The target is a DUF4440 domain-containing protein from Bacillaceae.

Target sequence: MKRLSIFIMLLLVLTACGSSDPEELTLLEGEQADEVADYLRSYKENMIESVNTGDFNNLEPYLITNNSFYHSLRRYTSDLHGEGTTKQLNQFDVNAVYEDEIGEIHADVDEMVTLYERGEESEIFRELRFELVRGGDDSLRIVTIKERK

Starting antibody Fv, each chain numbered sequentially: VH: QVQLVQSGAEVKKPGASVKVSCRASGYWFDIFRYSWVRQAPGQGLEWMGWITPVNGDTDYSQKLQGRVTMTTDTSTNTVYMELRTLQSDDTAVYYCARDQGLLEFAHSKDGKYVWGQGTTVTVSS VL: DVVMTQSPLSLPVTLGQPASISCRSSQSLVRKNGDSDLNWFQQGPGQSPRRLIYKASNRDSGVPDRFSGSGSGTDFTLKISRVEAEDVGVYYCMQDLTRTYTFGGGTKVEIK

Modelled complex:
């Protein structure tokens, strides 16, 4: 009875097609927030290395294979490398990490990147929200990135 | 060569809906933000909303919230804007415009907006 | 919503003379990194708009250097150092600091 009731409650939570918005988010602190922040910094280092070297393999563990973000990132990393574009990470500040009602992770990041294209450089600053999920083994995967502005 | 080609002129009655298409060519479709901007006769530019196909992110002007829906079809590199419950003051030229791409995909040299040719929508009673 | 106010509404100018267009926002447009998220667009008669200036003072590729943008925070200016016949049209400022963009009301530049 108790196990069935818990399973039904969990199943109902997992099948809810709710939207995530700031009013429904719970701030994470401590080790959970630090784990997500470290994970995202590692992702960004590997994304920049993928652009600079043309090797996408080290980036794949951070992504959900075959979603729209995955395909776009793979294509553009290859295109940027083929054009001779390189990137340098100047700033990657994880300001807050949240969990929504269905257990998905949202992280607010301020990021500055220097882009080197055809002998020119430009600095790009963005205010981002990373959207992540946990797999059955508690591993994190990036679903997508959105702009907060 | 980047181009945005919009669907043709439309004449509608009050209370109807209109769906305008904007087809992108020349560059990757899905990584850019696409805005819709309208201009009533003799008036200024009015931003309506935007959509980013790669992640489905959208936002709409407060004035049009609830009447406008923007969608995409990546198989045809097309952005759509649907405006419902039309009134005579919705008569305007409707433009689509491409903004810069997401940070991961941004090319600083492609920082210009690219604009469609405009679609005239006339709402007459 | 951020309200953008332009002045003047109409600006008749003599060819070869300078022109100056003002834009004021109802709130600061300064982003955390210090950029001001203010754009200037130009629309010639019967044409689609084009962007001239982004982040208050940066010219887009291919924009003549007679166009310059200045200002920060809430007060911004577009200057044309020497007006040419091709500069006729309506000029709009636009903020993109917030997710919901807003345009100014426009300034019509015409040759006397």
């Amino acid at each position: 009875m108790k196990r069935l009731s818990i399973f039904i409650m969990l199943l109902l939570v997992l099948t809810a097609c709710g939207s995530s918005d700031p009013e429904e988010l719970t701030l994470l602190e401590g080790e959970q927030a630090d784990e997500v922040a470290d994970y995202l910094r590692s992702y960004k280092e590997n994304m920049i290395e993928s652009v600079n070297t043309g090797d996408f393999n080290n980036l794949e563990p951070y992504l959900i294979t075959n979603n729209s973000f995955y395909h776009s990132l793979r294509r553009y990393t290859s295109d940027l490398h083929g054009e001779g574009t390189t990137k340098q990470l100047n700033q990657f500040d994880v300001n807050a990490v949240y969990e929504d009602e269905i257990g998905e992770i949202h992280a607010d990041v301020d990021e500055m990147v220097t882009l080197y294209e055809r002998g020119e450089e430009s600095e790009i600053f963005r205010e981002l929200r990373f959207e992540l999920v946990r797999g059955g083994d508690d591993s994190l995967r990036i679903v997508t990135i959105k702009e907060r502005k | 060569q980047v181009q945005l080609v919009q669907s043709g002129a439309e004449v509608k009655k009050p209370g109807a809906s209109v769906k305008v298409s904007c087809r992108a060519s020349g560059y990757w479709f899905d990584i850019f933000r696409y805005s819709w901007v309208r201009q009533a006769p003799g008036q200024g530019l009015e931003w309506m909303g935007w959509i980013t196909p790669v992640n489905g992110d959208t936002d709409y002007s407060q004035k049009l919230q609830g009447r406008v829906t923007m969608t995409t079809d990546t198989s045809t590199n097309t952005v759509y804007m649907e405006l419902r419950t039309l009134q005579s003051d919705d008569t305007a030229v409707y433009y689509c415009a491409r903004d810069q791409g997401l940070l991961e995909f941004a090319h600083s040299k492609d920082g210009k907006y690219v604009w469609g040719q405009g679609t005239t929508v006339t709402v007459s009673s | 919503d951020v309200v953008m106010t332009q002045s003047p509404l109409s600006l008749p100018v003599t060819l070869g003379q300078p022109a100056s267009i003002s834009c004021r926002s109802s709130q600061s447009l300064v982003r955390k990194n210090g950029d001001s998220d203010l754009n200037w667009f130009q629309q010639g008669p019967g044409q689609s708009p084009r962007r001239l200036i982004y982040k208050a003072s940066n010219r887009d590729s291919g924009v003549p250097d007679r166009f310059s943008g200045s200002g920060s925070g809430t007060d911004f200016t577009l200057k044309i150092s020497r007006v040419e016949a091709e500069d006729v049209g309506v000029y709009y400022c636009m903020q993109d600091l917030t997710r919901t963009y807003t345009f100014g009301g426009g300034t019509k530049v015409e040759i006397k």

All structures and binding effects here are computed estimates, untested by experiment.

Categorise heavy-chain p.Arg33Gln and p.His107Lys with light-chain p.Arg99His: is predicted affinity enhanced, reduced or unchanged?

Greatly reduced, so the starting design remains the baseline. There, heavy-chain Arg33 and light-chain Arg99 both engage target Glu147, and heavy-chain His107 rests against target Leu80. The variant cannot be placed reliably, so removing positive charge near Glu147 is only a possible cause.

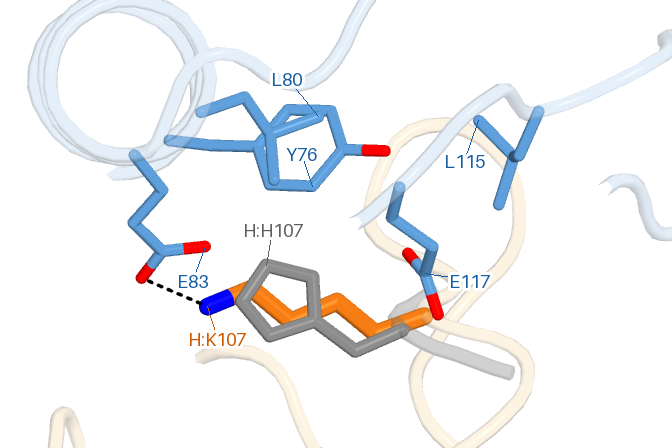
Heavy-chain p.His107Lys near target Tyr76, Leu80 and Glu83, with the old side chain gray, the new one orange and target residues blue. Only one of the repeated predictions is pictured each time, with dashes for its possible hydrogen bonds; the description keeps to bonds found in a majority of the models.

Would ordering heavy-chain p.Val54Asn with p.Asn55Glu give me a better predicted binder?

No, a much worse one. Heavy-chain Asn54 and Glu55 hydrogen-bond to target Ser72 and Thr144, but the original bonds to target Ser68 and the Ile145 backbone disappear. Unlike asparagine, charged glutamate cannot donate a hydrogen bond to a backbone carbonyl, which may matter here.

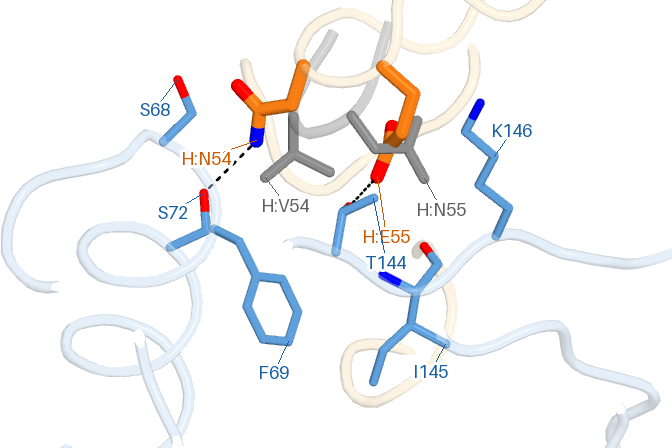
Heavy-chain p.Val54Asn and p.Asn55Glu near target Ser68, Ser72, Thr144 and Ile145.

Does heavy-chain p.Glu104Ser with light-chain p.Thr98Ile and p.Arg99Tyr improve predicted binding?

No, it makes it far worse. In the baseline, heavy-chain Glu104 forms a salt bridge with target Lys44, which short, neutral serine cannot reproduce. Light-chain Arg99 lies against target Arg148 and Lys149, while light-chain Thr98 only grazes Lys149. No dependable complex emerges to separate the effects.

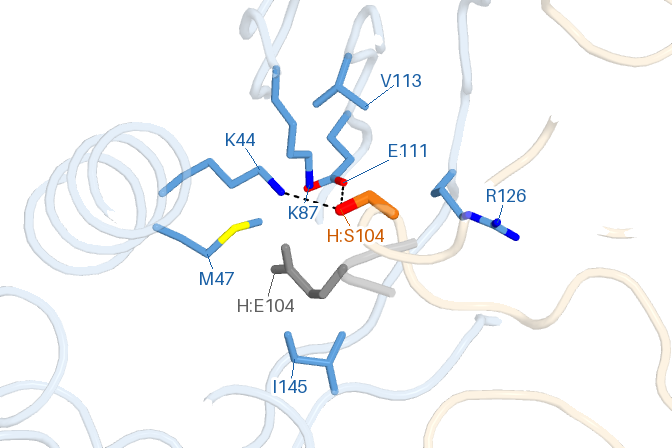
Heavy-chain p.Glu104Ser near target Lys44, Lys87 and Glu111.

How would you categorise light-chain p.Thr100Arg for predicted affinity?

Affinity-neutral, and it is not kept. Neither side chain holds a steady contact with the target. The salt bridge from heavy-chain Arg33 to target Glu147 also disappears, apparently at little cost.

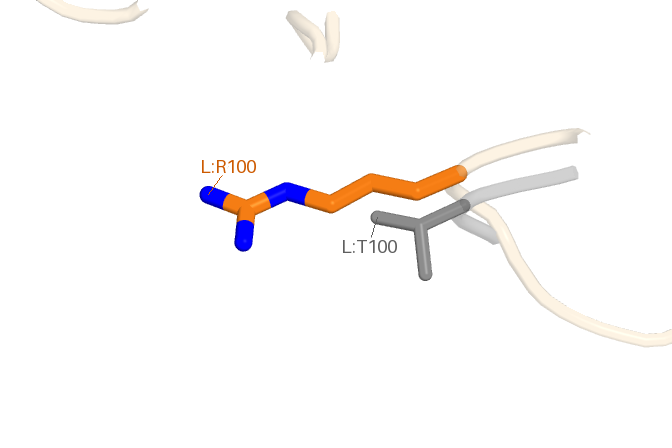
Light-chain p.Thr100Arg, with no target residue close enough to draw.

If I order heavy-chain p.His107Tyr, should I expect a better binder?

Yes, a better predicted binder, which becomes the baseline. Histidine leans on target Leu80, whereas tyrosine finds no lasting partner. The contacts do not explain the gain.

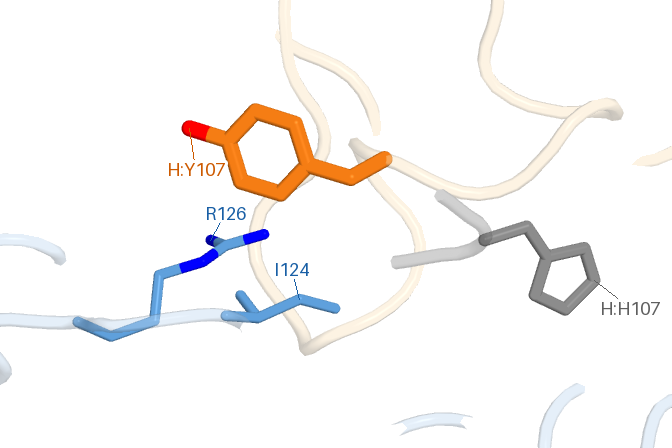
Heavy-chain p.His107Tyr near target Ile124 and Arg126, with the old binder overlaid on the new pose.

Do heavy-chain p.Ile31Val, p.Tyr107Gly and p.Asp110Thr improve modelled binding?

No, they make it worse. Shortening heavy-chain Ile31 removes its packing against target Tyr76. Heavy-chain Gly107 only skims the target, and position 110 stays out of steady contact. Lost hydrophobic contact or a floppier loop could be responsible.

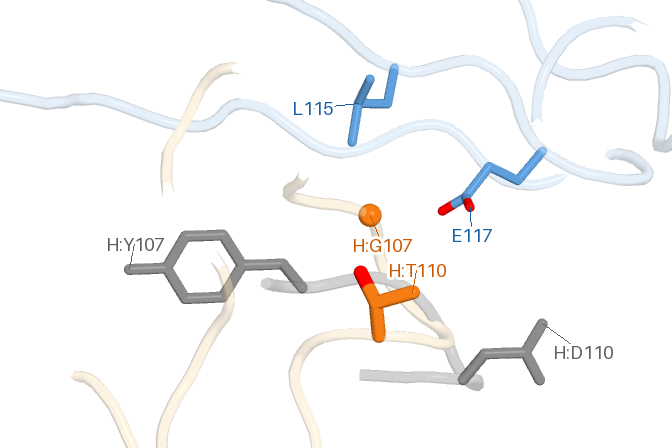
Heavy-chain p.Tyr107Gly and p.Asp110Thr near target Leu115 and Glu117, with the old binder overlaid on the new pose.

Categorise heavy-chain p.Ser108Lys: is it predicted to enhance affinity, reduce it or do neither?

Affinity-reducing. Serine brushes target Leu115 and Glu117; lysine settles against target Ser122 without pairing its charge. Elsewhere, heavy-chain Trp28 and Asp30 lose their bonds to target Asp79 and Arg75, suggesting that the longer side chain disturbs the wider fit.

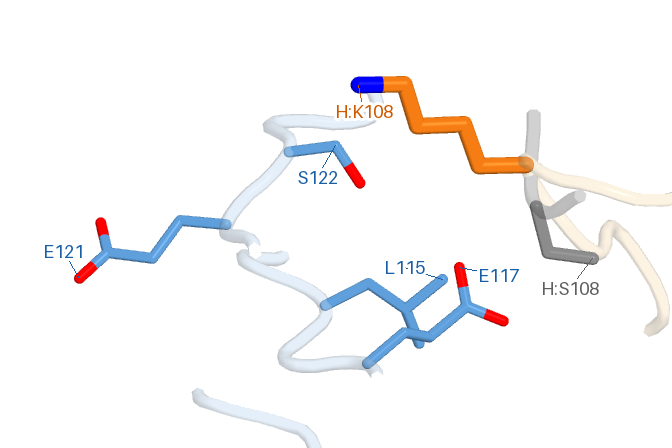
Heavy-chain p.Ser108Lys near target Leu115, Glu117 and Ser122.

Would ordering heavy-chain p.Leu103Phe with p.Ala106Asn give me a better predicted binder?

Yes, and both replacements join the baseline. Heavy-chain Leu103 offers a backbone hydrogen bond to target Arg126; in a shifted pose, phenylalanine nestles against target Phe69, Ser72, Leu73 and Tyr76. A ring plausibly suits this largely hydrophobic helical patch. Heavy-chain position 106 makes only glancing contacts before and after, but neither replacement is tested alone.

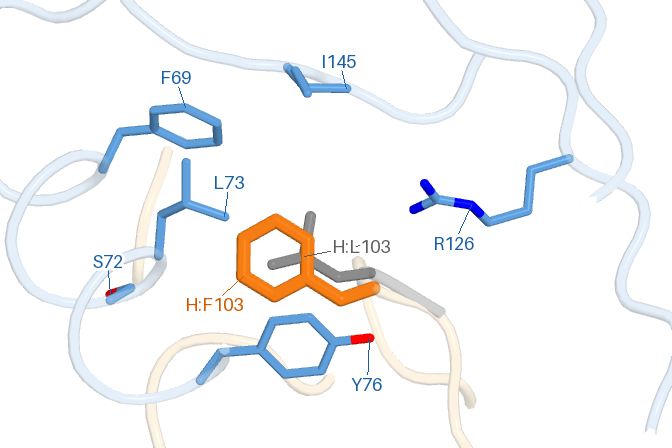
Heavy-chain p.Leu103Phe near target Phe69, Ser72, Leu73 and Tyr76.

Does heavy-chain p.Trp28Tyr and p.Asn106Val, combined with light-chain p.Arg99Pro, improve predicted binding?

No, it weakens it greatly. Heavy-chain Tyr28 keeps the hydrogen bond to target Asp79, and heavy-chain Val106 meets target Leu115. Light-chain Pro99, however, gives up arginine's hold on target Glu147, Arg148 and Lys149, and neighbouring heavy-chain bonds go too. Losing that cluster may explain the decline.

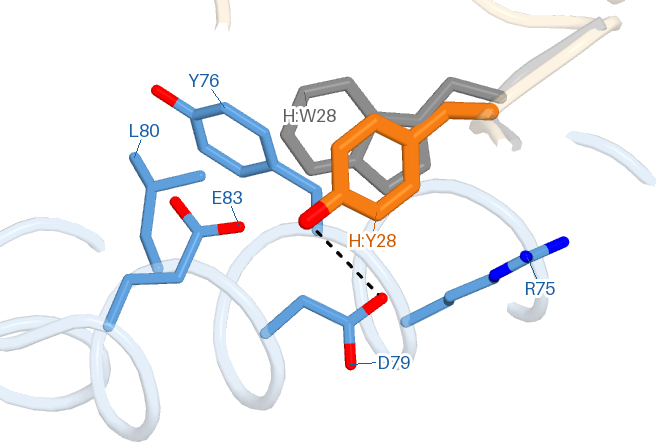
Heavy-chain p.Trp28Tyr near target Arg75, Asp79 and Leu80.

How would you categorise heavy-chain p.Gly56Phe with light-chain p.Lys32Arg for predicted affinity?

Strongly affinity-reducing. Light-chain Arg32 keeps the salt bridge to target Asp110 and adds one to Glu127, but leaves target Phe125. Heavy-chain Phe56 merely brushes target Ser68. The pose moves and heavy-chain Gln100 releases target Glu147, perhaps because a bulky ring strains a loop suited to glycine.

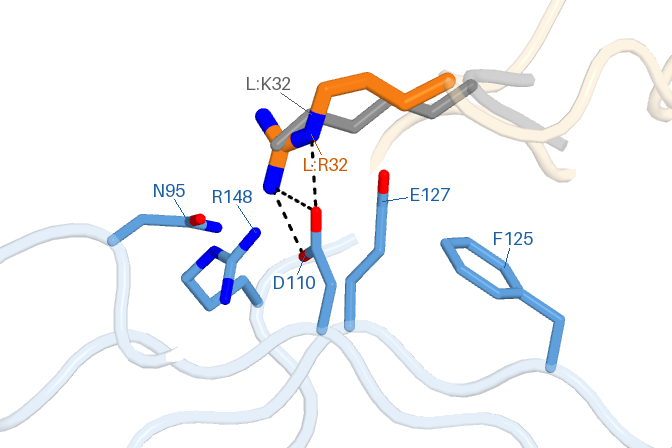
Light-chain p.Lys32Arg near target Asp110, Phe125 and Glu127.

Should I expect a better binder from ordering heavy-chain p.Phe103Trp and p.Asn106His with light-chain p.Asn33Leu?

No, a far worse predicted binder. Heavy-chain Trp103 moves from the helical patch toward target Ile145 and Glu147, retaining Phe69. Heavy-chain His106 bonds to target Arg126, and light-chain Leu33 extends its packing beyond target Phe125. The shifted pose pulls heavy-chain Trp28 off target Asp79 and Leu80, which may outweigh these additions.

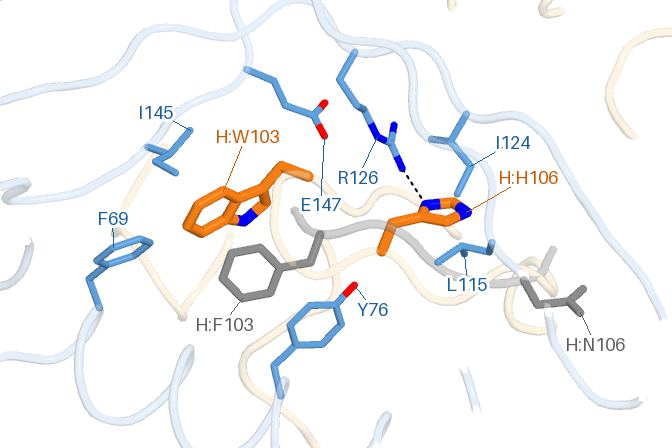
Heavy-chain p.Phe103Trp and p.Asn106His near target Phe69, Tyr76, Arg126 and Ile145.

Does heavy-chain p.Phe29Tyr improve predicted binding?

No, it is roughly neutral, and the baseline stands. Neither ring touches the target consistently, so the added hydroxyl probably has nothing there to engage.

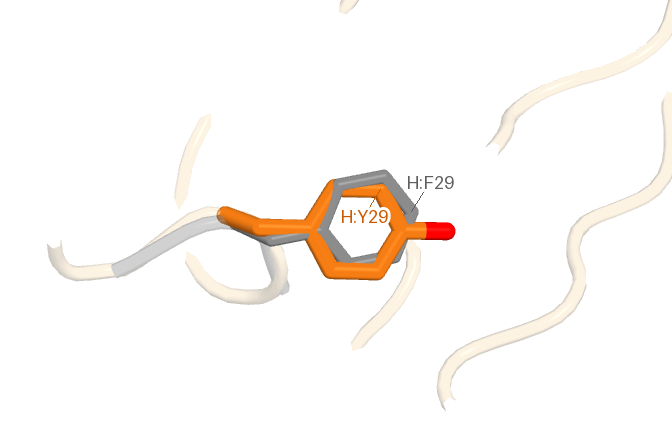
Heavy-chain p.Phe29Tyr, with no target residue near enough to show.

Categorise heavy-chain p.Asp59Glu and p.Phe103Leu with light-chain p.Asn33Asp: is predicted affinity enhanced, reduced or unchanged?

Greatly reduced. Heavy-chain Leu103 abandons the helical patch for a backbone hydrogen bond to target Glu147 as the pose shifts. Heavy-chain position 59 loses target Ser19, while light-chain Asp33 stays on target Phe125. The result fits a preference for phenylalanine at heavy-chain 103 without isolating it.

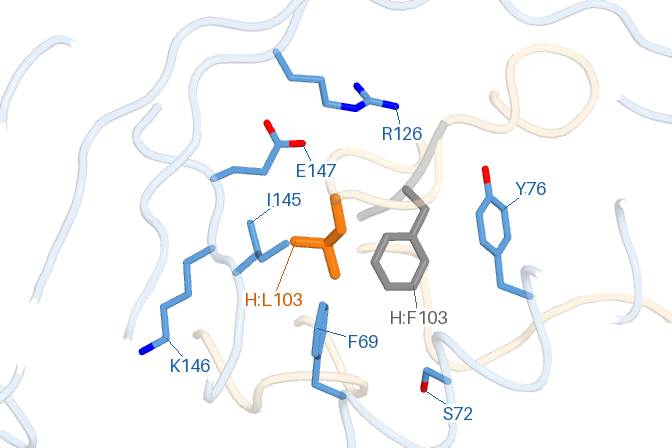
Heavy-chain p.Phe103Leu near target Phe69, Tyr76 and Glu147.

Would ordering heavy-chain p.Thr52Leu, p.Thr58Lys and p.Tyr107Pro give me a better predicted binder?

Yes, and all three enter the baseline. These positions have little or no target contact before or after. Elsewhere, heavy-chain Asn55 and Asn106 gain hydrogen bonds to target Thr144 and Glu117, respectively. The benefit may come through loop shape, with proline restricting the backbone, but no single replacement can be credited.

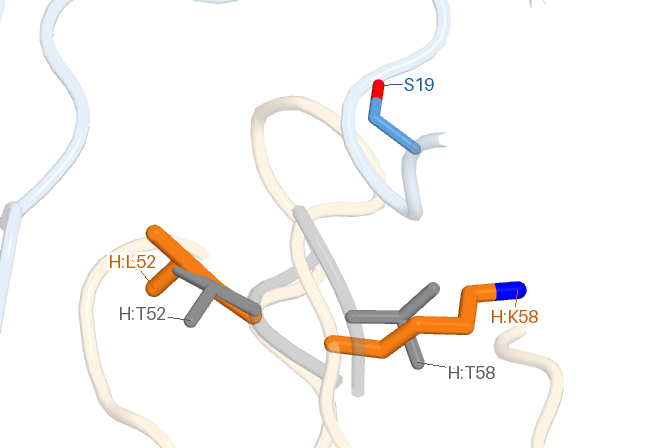
Heavy-chain p.Thr52Leu and p.Thr58Lys near target Ser19.

Does light-chain p.Lys32Asn improve modelled binding?

No, it is about the same, and lysine stays. Asparagine exchanges the salt bridges to target Asp110 and Glu127 for hydrogen bonds and still rests on target Phe125. It also removes a positive charge beside target Arg148, so gains and losses may cancel.

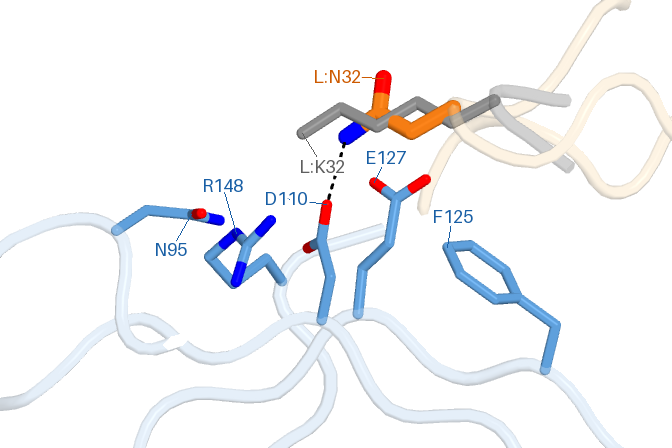
Light-chain p.Lys32Asn near target Asp110, Phe125, Glu127 and Arg148.

How would you categorise heavy-chain p.Arg33His, p.Phe103Trp and p.Asp110Arg together for predicted affinity?

Affinity-reducing. Heavy-chain Arg110 turns like-charge proximity to target Glu83 and Glu117 into salt bridges, and heavy-chain Trp103 still covers the helical patch. However, Trp103 lacks phenylalanine's backbone bond to target Arg126, and heavy-chain His33 loses arginine's bonds to target Glu147 and Lys149. These losses may dominate.

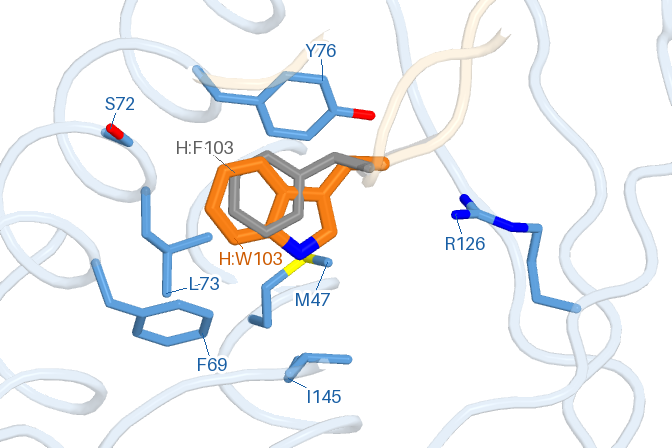
Heavy-chain p.Phe103Trp near target Phe69, Leu73, Tyr76 and Arg126.

If I order heavy-chain p.Asp57Tyr, p.Phe105Met and p.Asn106Lys, should I expect a better binder?

No, a much worse predicted binder. Heavy-chain Tyr57 adds a hydrogen bond to target Glu131, and heavy-chain Lys106 trades hydrogen bonds for salt bridges with target Glu117 and Glu120. Target Tyr76 now meets methionine instead of a ring at heavy-chain 105 and loses heavy-chain Ile31. Poorer packing there may contribute, though the contacts do not clearly explain so large a drop.

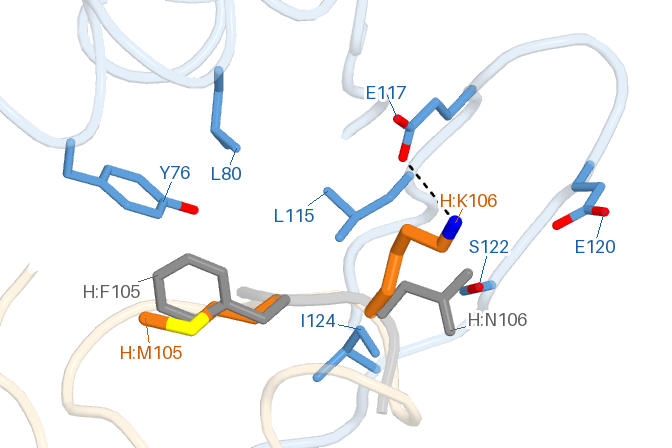
Heavy-chain p.Phe105Met and p.Asn106Lys near target Tyr76, Glu117 and Glu120.

The best design overall carries heavy-chain p.Thr52Leu, p.Thr58Lys, p.Leu103Phe, p.Ala106Asn and p.His107Pro, with the light chain unchanged. It is predicted to bind far better than the start, through a confidently modelled interface.

Final sequence: VH: QVQLVQSGAEVKKPGASVKVSCRASGYWFDIFRYSWVRQAPGQGLEWMGWILPVNGDKDYSQKLQGRVTMTTDTSTNTVYMELRTLQSDDTAVYYCARDQGLFEFNPSKDGKYVWGQGTTVTVSS VL: DVVMTQSPLSLPVTLGQPASISCRSSQSLVRKNGDSDLNWFQQGPGQSPRRLIYKASNRDSGVPDRFSGSGSGTDFTLKISRVEAEDVGVYYCMQDLTRTYTFGGGTKVEIK

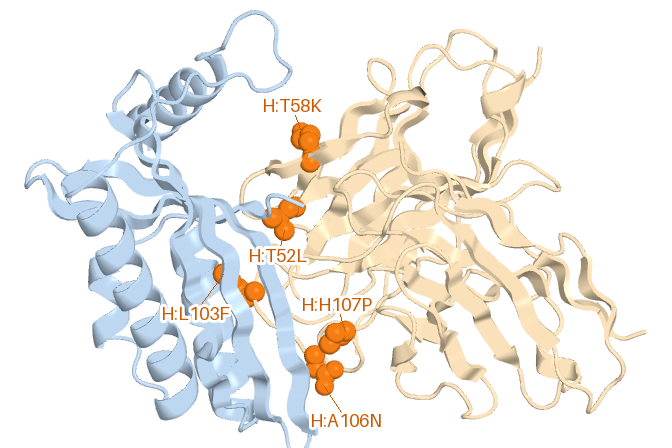
The final complex, with the target pale blue, the binder pale orange and side chains that differ from the start as orange spheres.

Against this target, the predictions favor hydrophobic cover for the helical patch: heavy-chain Phe103 on target Phe69, Leu73 and Tyr76, with heavy-chain Ile31 and Phe105 also on Tyr76. Around it, they favor complementary charges, pairing heavy-chain Glu104 with target Lys44 and Lys87, and heavy-chain Asp30 with target Arg75. They also favor hydrogen-bonding side chains at heavy-chain Trp28, Asn55 and Asn106, facing target Asp79, Thr144 and Glu117, respectively.

Near target Glu147 to Lys149, the favored designs retain heavy-chain Arg33 and light-chain Arg99. Every variant replacing either fares worse, although always alongside other replacements. Light-chain 32 accepts lysine or asparagine, while heavy-chain 107 can matter without steady target contact.

The predictions argue against lysine at heavy-chain 108 and, less directly, against leucine or tryptophan at heavy-chain 103. They also discourage adding salt bridges at the expense of established packing and backbone hydrogen bonds.